Engineer: The target is a DUF600 family protein from Prevotella.

Target sequence: MTIDEIYEVIANGVVACLSTEVWDKAVLYVQGDNTYVETTGIYECKGKTFNLNTHNIDTEVSFALMELHEITTAENSNQWNRATFTIFHDGNFNMEFQWDQELADEINSLS

Starting minibinder: MRYEFTFRGKRYVLEFDEEGNAILQELDDEGNVTRLLFVIVEDEEQREEILALVREVREGKGREKMENFLNHGVLR

Computed backbone of the complex, before any changes:
Amino acid sequence: MTIDEIYEVIANGVVACLSTEVWDKAVLYVQGDNTYVETTGIYECKGKTFNLNTHNIDTEVSFALMELHEITTAENSNQWNRATFTIFHDGNFNMEFQWDQELADEINSLS
Amino acid sequence: MRYEFTFRGKRYVLEFDEEGNAILQELDDEGNVTRLLFVIVEDEEQREEILALVREVREGKGREKMENFLNHGVLR
Repeated sequence: MTIDEIYEVIANGVVACLSTEVWDKAVLYVQGDNTYVETTGIYECKGKTFNLNTHNIDTEVSFALMELHEITTAENSNQWNRATFTIFHDGNFNMEFQWDQELADEINSLS
Repeated sequence: MRYEFTFRGKRYVLEFDEEGNAILQELDDEGNVTRLLFVIVEDEEQREEILALVREVREGKGREKMENFLNHGVLR
């Protein structure tokens, strides 16, 4: 997949988790690497925050996140083990990547 | 096949996808999935290790190993 196709999969998957058509923004919190992905999320509606119900989140989203990780870290730069995906009702979205050194140290200590 | 268990007061459902990868869902008290964990499973040995860990947890064992698995997708 291209990076644009990956983001489209993620965006569609997040929107599919919304139980309402009235929402302002949704946020997916990601932790992982090439071997695992953890996701949780929230959405906001009229100033109130709710948990995303990921009951039927398509594994395609998790696979897309893993492919994104492989693509974005293979160029010997931009290492990350956390990401925050934000999408708004108008369809605009952004992705922020983060490096959590404490998480990395904990995983390495289990090796 | 679907494997249910509880760990540290939370309910979990384990399934394997068509490629044999592990999907864990953490459920709240109302049965909503609040957390999804997807783990690459490379072979049958790893699949059997995950299932053995679930059995250990059902017997009140394997606390540290299950915690590592749920937090980082690692079987240790």

Analyst: All structures and outcomes here are computed, not measured.

Engineer: Binder Thr34, on the fourth strand, only grazes target Thr39, Thr40 and Thr54. Does Thr34Ile leave the predicted affinity intact?

Analyst: Predicted affinity actually increases, so this becomes the parent sequence. Isoleucine keeps those light contacts and also brushes target Asn51 and Leu52. It still has the branched shape that suits a strand, and its larger, nonpolar side chain probably fills the space better.

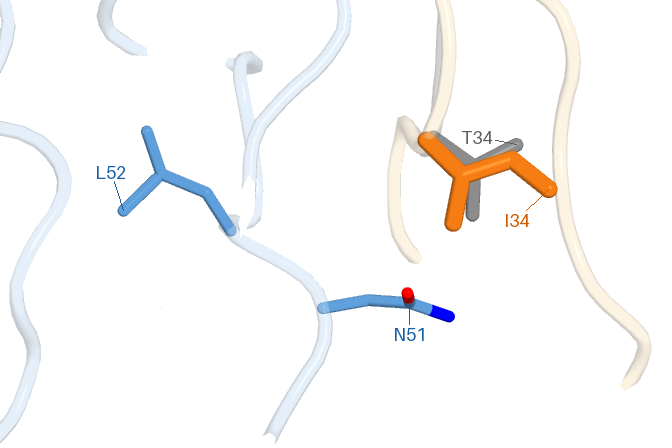
Thr34Ile beside target Asn51 and Leu52, with the old side chain gray, the new one orange and target residues blue. These views use one predicted model apiece and draw its polar contacts as dashes; the description keeps to bonds found in a majority of the models.

Engineer: On the same strand, binder Phe38 shares a backbone hydrogen bond with target Val37 and rests against Thr59, Ser62, Phe63 and Met66. Is Phe38Pro predicted to bind worse than the parent sequence?

Analyst: Yes, far worse, and it is dropped. The variant has no reliably modelled binding position. Proline lacks a backbone amide hydrogen and fits strands poorly, so it likely disrupts the pairing with the target while also removing the ring's packing.

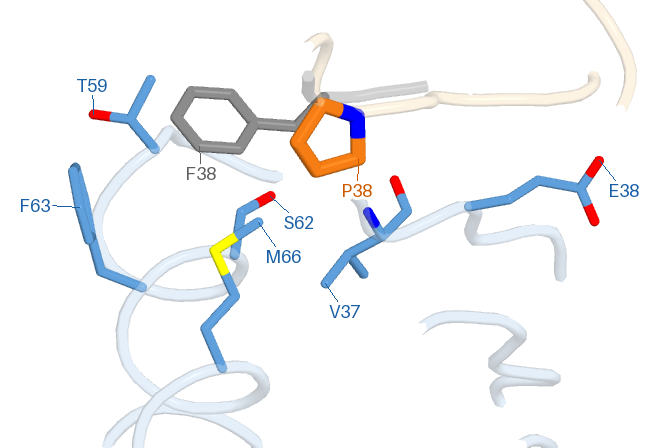
Phe38Pro laid onto the parent's pose, with target Val37, Thr59, Ser62, Phe63 and Met66.

Engineer: Binder Asn21, on the third strand, just brushes target Phe63. Could Asn21Gly give a tighter predicted hold?

Analyst: No, the modelled hold stays similar, and Asn21 remains. Glycine has no lasting contact with the target, suggesting that the light touch contributes little.

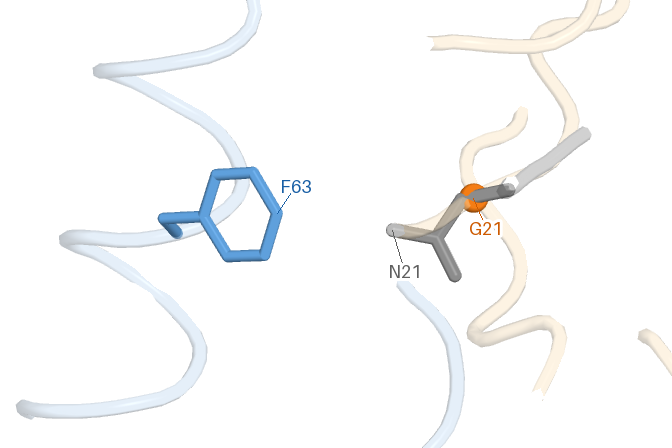
Asn21Gly near target Phe63.

Engineer: Binder Arg35, on the fourth strand, lies against target Glu38 and Thr40 and forms a salt bridge with that glutamate. What happens if I introduce Arg35Lys?

Analyst: Predicted binding stays put, so arginine stays. Lysine lies against the same residues without the salt bridge. A long, positive side chain may be enough beside this acidic spot.

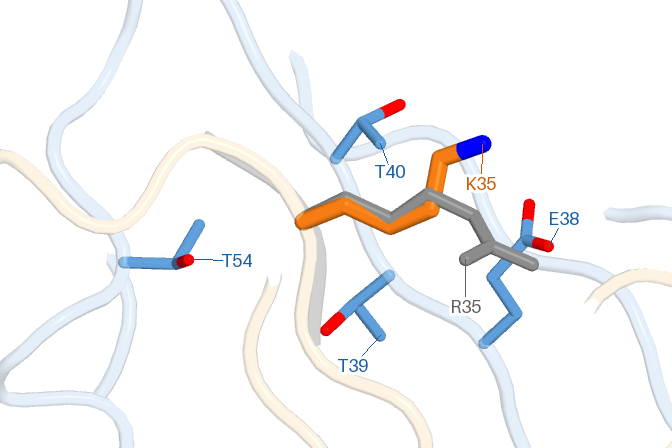
Arg35Lys with target Glu38 and Thr40.

Engineer: In the binder's second helix, His72 hydrogen-bonds to target Glu106 and touches both it and Ile107. Does His72Tyr strengthen the modelled hold?

Analyst: Yes, predicted binding strengthens, and the variant becomes the parent sequence. Tyrosine gives up the hydrogen bond but spreads across target Leu103, Glu106, Ile107 and Leu110. Its larger ring probably suits this mostly hydrophobic helix face. Elsewhere, binder Ile40 gains target Phe63, while binder Ile23 and Val74 lose target Thr59 and Leu110, respectively.

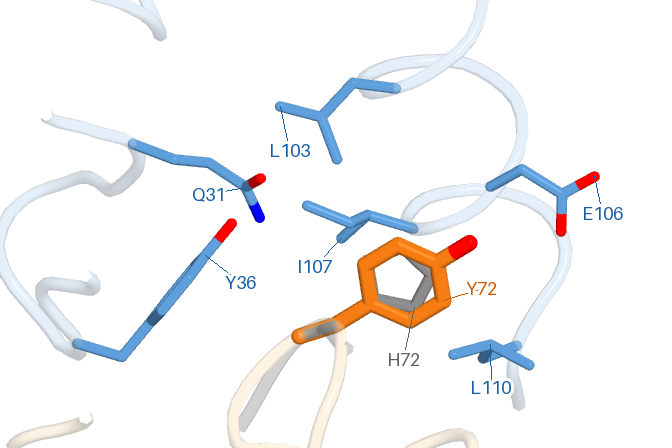
His72Tyr with target Leu103, Glu106, Ile107 and Leu110.

Engineer: Binder loop residue Glu19 grazes target Phe63, strand residue Val39 grazes target Thr35 and Tyr36, and helix residue Leu70 grazes target Glu38. Would you expect Glu19Asp/Val39Leu/Leu70Phe to loosen the hold?

Analyst: Yes, the predicted hold loosens greatly, and all three are discarded. Asp19 loses touch with the target, Phe70 still only skims Glu38, and Leu39 settles against Tyr36. Binder Leu37 shifts from target Glu38 to Tyr36. The bulkier residues might disturb the strand's seating, but the contacts don't explain so large a drop or single out a mutation.

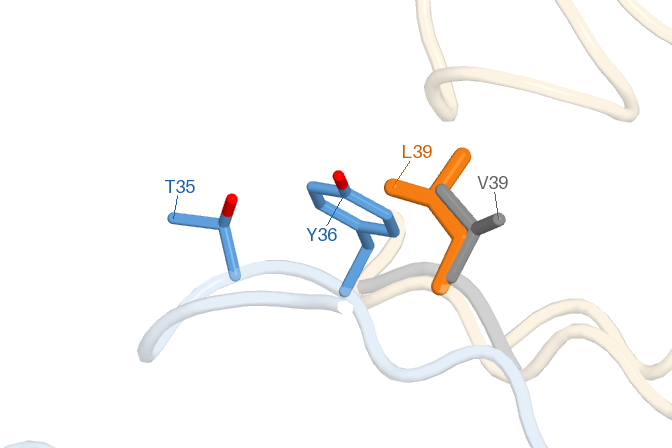
Val39Leu with target Thr35 and Tyr36.

Engineer: Binder Arg63, in the second helix, makes no consistent contact with the target. Does Arg63Leu leave the predicted affinity intact?

Analyst: Yes, it is intact in the prediction, and the parent sequence stands. Leucine doesn't engage the target either, which probably explains why the lost charge matters little.

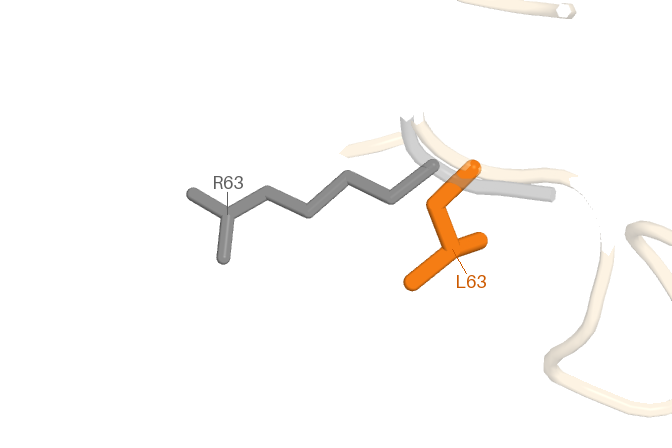
Arg63Leu, with no target residue close enough to draw.

Engineer: The binder's last residue, Arg76, leans on target Leu110 and Ser111. Is Arg76Gln a worse binder than the parent sequence in the model?

Analyst: No, it is predicted to bind about the same and isn't adopted here. Glutamine keeps Leu110 and loses Ser111, so arginine's reach and charge appear dispensable.

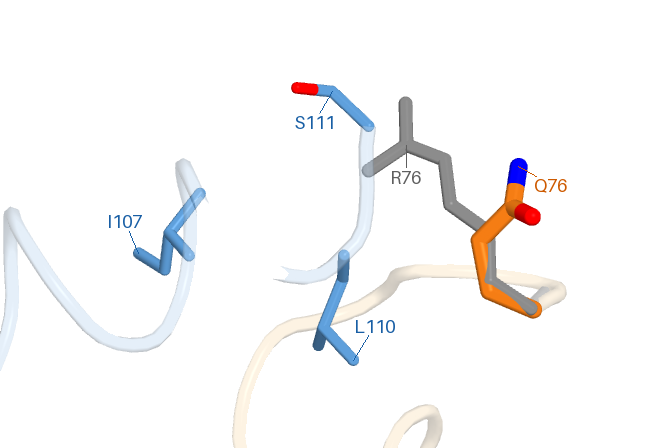
Arg76Gln with target Leu110 and Ser111.

Engineer: Binder Leu36 pairs its backbone with target Thr39 and touches Ile57. Phe38 sits against target Thr59, Ser62, Phe63 and Met66, and loop residue Val41 stays clear of the target. Could Leu36Asn/Phe38Leu/Val41Ile tighten the predicted hold?

Analyst: No, the computed hold stays similar, and the parent sequence is kept. Both strand positions retain their backbone bonds. Asn36 exchanges Ile57 for hydrogen bonds to target Thr54. Leu38 loses Thr59, which binder Ile23 picks up, and Ile41 remains out of contact. Gains and losses may cancel.

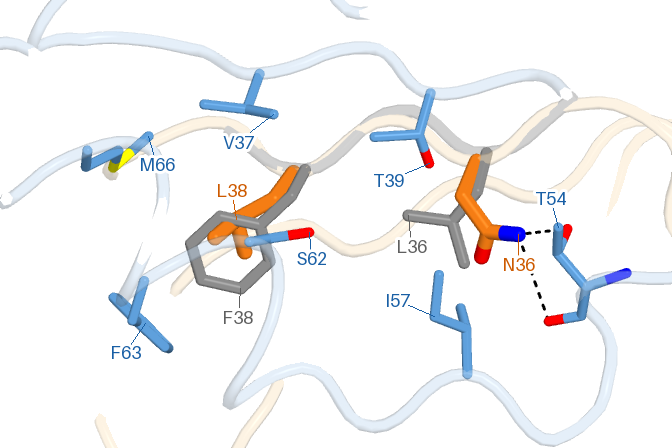
Phe38Leu/Leu36Asn with target Val37, Thr39, Thr54, Ile57, Phe63 and Met66.

Engineer: In the binder's loops, Asn32 hydrogen-bonds to target Asn53, while Ile40 pairs its backbone with target Thr35 and touches Phe63 and Met66. Phe38 has its usual contacts. What happens with Asn32His/Phe38Ile/Ile40Val?

Analyst: Predicted binding stays put, so none is carried forward. His32 merely skims Asn53, and binder Val33 loses its backbone bond to that residue. Val40 loses Phe63, which binder Asn21 now meets. Ile38 keeps all of phenylalanine's partners, suggesting that a branched hydrophobic side chain can stand in for the ring.

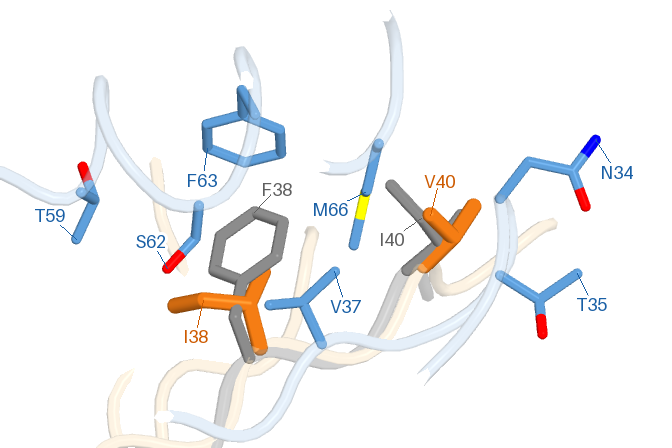
Phe38Ile/Ile40Val with target Thr35, Val37, Thr59, Ser62, Phe63 and Met66.

Engineer: Next to binder Asn32 and its bond to target Asn53, Val33 hydrogen-bonds through its backbone to target Asn53 and Thr54 and touches Thr54 and His55. Arg76 still meets target Leu110 and Ser111. Does Asn32Met/Val33Ala/Arg76Gln strengthen the modelled hold?

Analyst: Yes, predicted binding strengthens, making this the parent sequence. The hydrogen bonds to Asn53 go, but Met32 lies along target Asn51 and Asn53. Ala33 keeps the backbone bonds to Thr54 and the His55 contact, and Gln76 keeps Leu110. Binder Gln25 now hydrogen-bonds to target Thr54, Ile34 reaches Asn51 and Ile23 regains Thr59, though Ile40 loses Phe63.

Since Arg76Gln alone changes little, the loop mutations are the likelier source. A flexible side chain beside a small one may let the loop settle closer, but their contributions can't be separated.

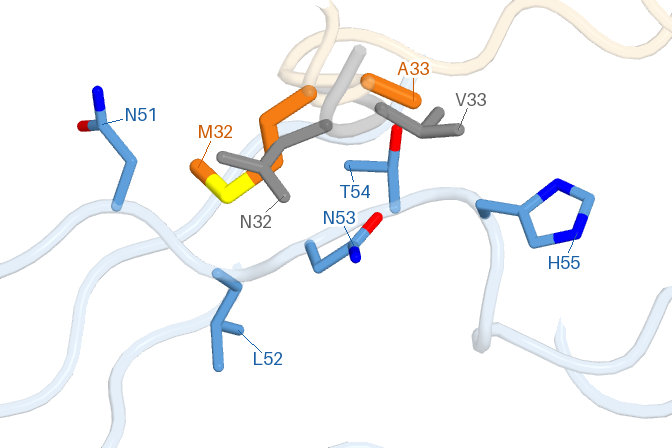
Val33Ala/Asn32Met with target Asn51, Asn53, Thr54 and His55.

Engineer: Binder Glu19 still only brushes target Phe63. Would you expect Glu19Asp alone to loosen the hold?

Analyst: No, the predicted hold is unchanged, and Glu19 stays. Aspartate keeps the charge and the faint contact. That points toward Val39Leu or Leu70Phe in the earlier large drop, although the parent sequence has since changed.

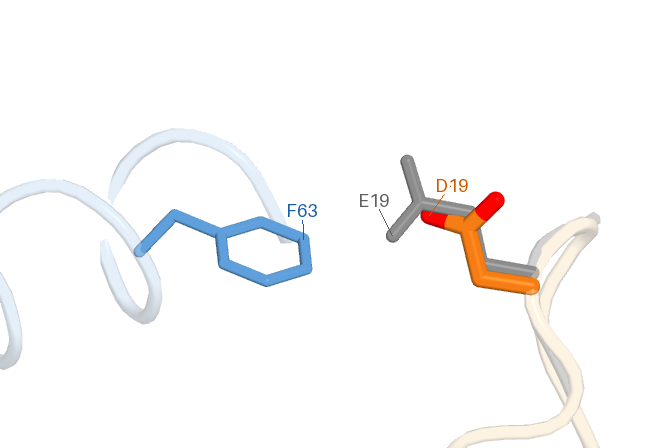
Glu19Asp near target Phe63.

Engineer: Binder Arg35 now has a backbone hydrogen bond to target Thr54, besides touching Thr40 and salt-bridging Glu38. Does Arg35Lys leave predicted affinity intact in this setting?

Analyst: Yes, computed affinity is intact, and arginine is retained. Lysine keeps the packing and backbone bond, again without the salt bridge, which therefore seems nonessential. Binder Gln25 gains a bond to target His55's backbone, while Leu36 loses contact with Thr54.

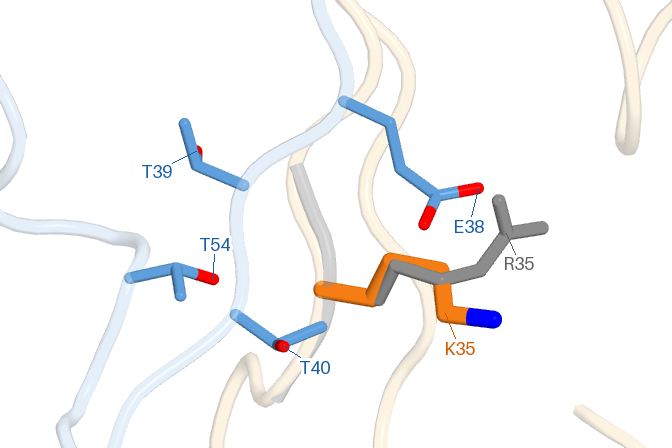
Arg35Lys with target Glu38, Thr40 and Thr54.

Engineer: Binder Leu36 pairs with target Thr39 and rests against Thr54 and Ile57. Is Leu36Lys predicted to be a worse binder than the parent sequence?

Analyst: No, modelled binding is about the same, so leucine stays. Lysine preserves the pairing and the Thr54 contact, and hydrogen-bonds to target Thr59 and the Ile57 backbone. Binder Gln25 gains target His55, while Ile23 loses Thr59. Polar bonds apparently can replace some hydrophobic contact here.

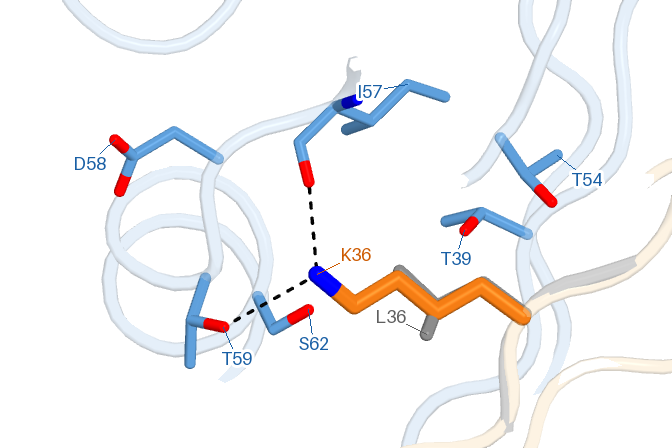
Leu36Lys with target Thr39, Thr54, Ile57 and Thr59.

Engineer: Binder Gln25, on the third strand, hydrogen-bonds to target Thr54's side chain and backbone. Could Gln25Glu give a tighter predicted hold?

Analyst: No, the modelled hold stays similar, and glutamine remains. Glutamate instead touches and hydrogen-bonds to target His55, and binder Leu36 loses Thr54. One polar partner seems to substitute for another.

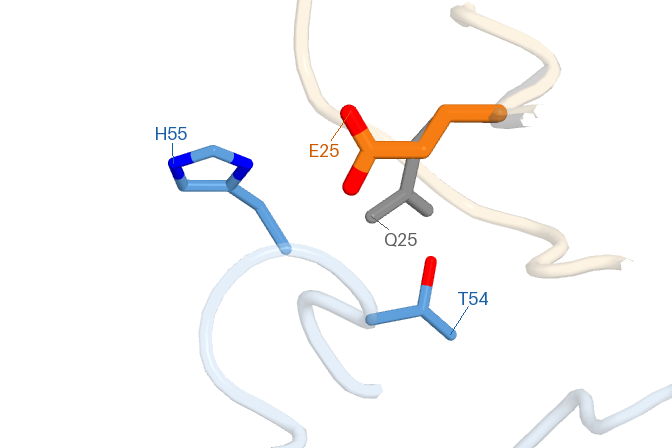
Gln25Glu with target Thr54 and His55.

Engineer: Binder loop residue Asp29 has no regular target partner, while Arg35 meets target Glu38, Thr40 and Thr54, and Leu36 meets Thr39, Thr54 and Ile57. What happens with Asp29Glu/Arg35Lys/Leu36Lys?

Analyst: Predicted binding stays put, as does the parent sequence. Glu29 remains out of contact, Lys35 lacks the salt bridge, and Lys36 bonds to the backbones of target Thr54 and Ile57. Binder Gln25 adds a bond to target His55's backbone. The strand pairing survives, which probably explains the tolerance.

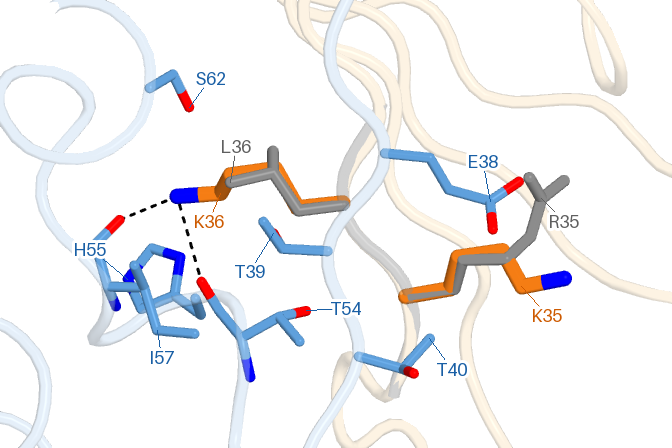
Leu36Lys/Arg35Lys with target Glu38, Thr39, Thr40, Thr54 and Ile57.

Engineer: Binder Asp17, on the second strand, lightly touches target Phe63. Does Asp17Ala strengthen the modelled hold?

Analyst: No, predicted binding stays roughly where it was, and Asp17 is kept. Alanine falls out of contact while binder Glu19 settles against Phe63, so the position looks peripheral.

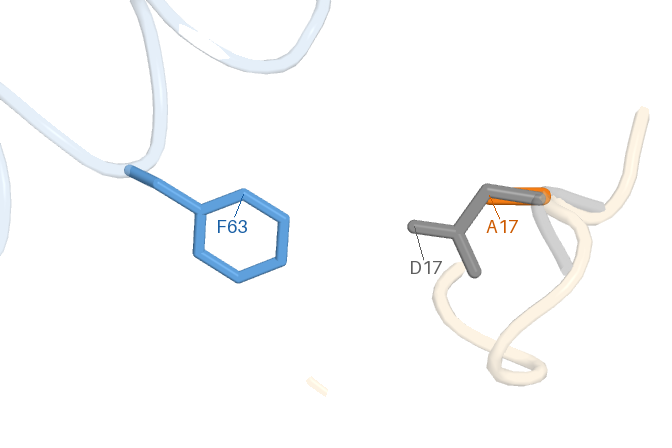
Asp17Ala near target Phe63.

Engineer: Binder Lys65, in the second helix, doesn't consistently reach the target. Would you expect Lys65Arg to loosen the hold?

Analyst: No, the computed hold is unchanged, and lysine stays. Arginine has the same charge and likewise finds no target partner.

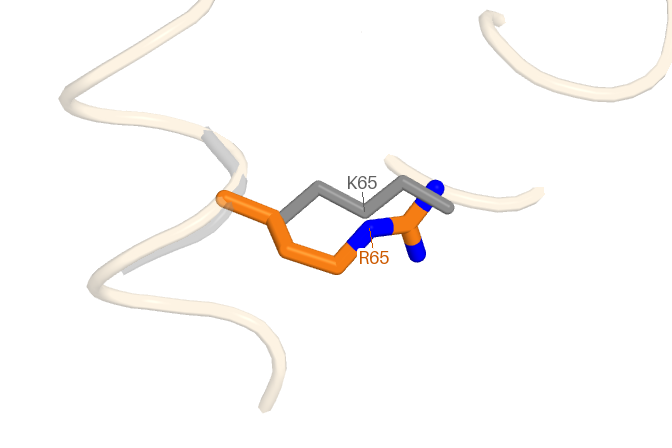
Lys65Arg, with no target residue near enough to show.

Engineer: Binder Gln25 and Ala33 both hydrogen-bond to target Thr54, Ala33 also touches His55, and Phe38 covers target Thr59, Ser62, Phe63 and Met66. Does Gln25Met/Ala33Arg/Phe38Leu leave the predicted affinity intact?

Analyst: No, predicted affinity drops, and the variant is set aside. Met25 loses the target, and Leu38 loses Thr59. Arg33 keeps its backbone bonds and adds a hydrogen bond to His55, but binder Arg35 and Leu36 both lose Thr54. Since an earlier variant tolerates Phe38Leu, the thinner network around Thr54 is a plausible cause, though no mutation is isolated.

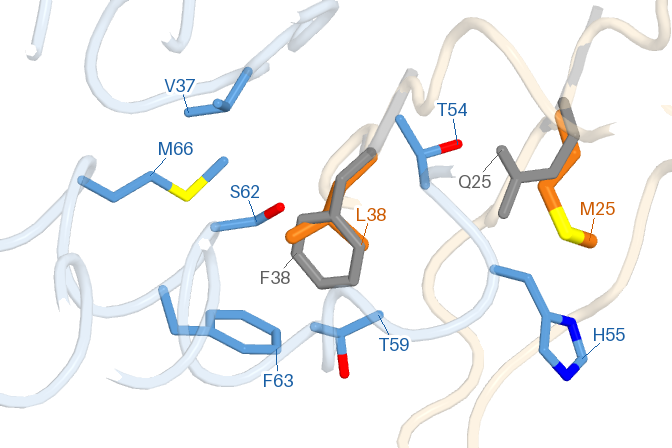
Phe38Leu/Gln25Met with target Thr54, Thr59, Ser62, Phe63 and Met66.

Engineer: Which design comes out best overall?

Analyst: The one carrying Asn32Met/Val33Ala/Thr34Ile/His72Tyr/Arg76Gln. It is predicted to bind far better than the starting design, with a confidently modelled interface.

Final sequence: MRYEFTFRGKRYVLEFDEEGNAILQELDDEGMAIRLLFVIVEDEEQREEILALVREVREGKGREKMENFLNYGVLQ

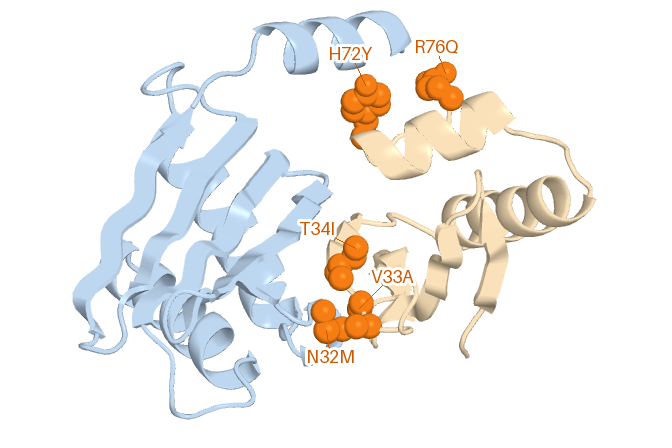
The final complex, with the target pale blue, the binder pale orange and side chains that differ from the start as orange spheres.

Engineer: What does this target want from a binder?

Analyst: The predictions favor unbroken backbone pairing of binder positions 36, 38 and 40 with target Thr39, Val37 and Thr35. Position 38 suits a sizeable hydrophobic side chain facing target Phe63 and Met66, position 36 accepts polar ones, and position 35 takes arginine or lysine. They also favor tyrosine at 72 against target Leu103, Ile107 and Leu110, and isoleucine at 34 near target Asn51. With less certainty, they favor methionine and alanine together at 32 and 33, and a hydrogen-bonding residue at 25 near target Thr54 and His55.

The predictions argue against proline at 38 and, more tentatively, against enlarging 39 and 70 together or stripping contacts from target Thr54.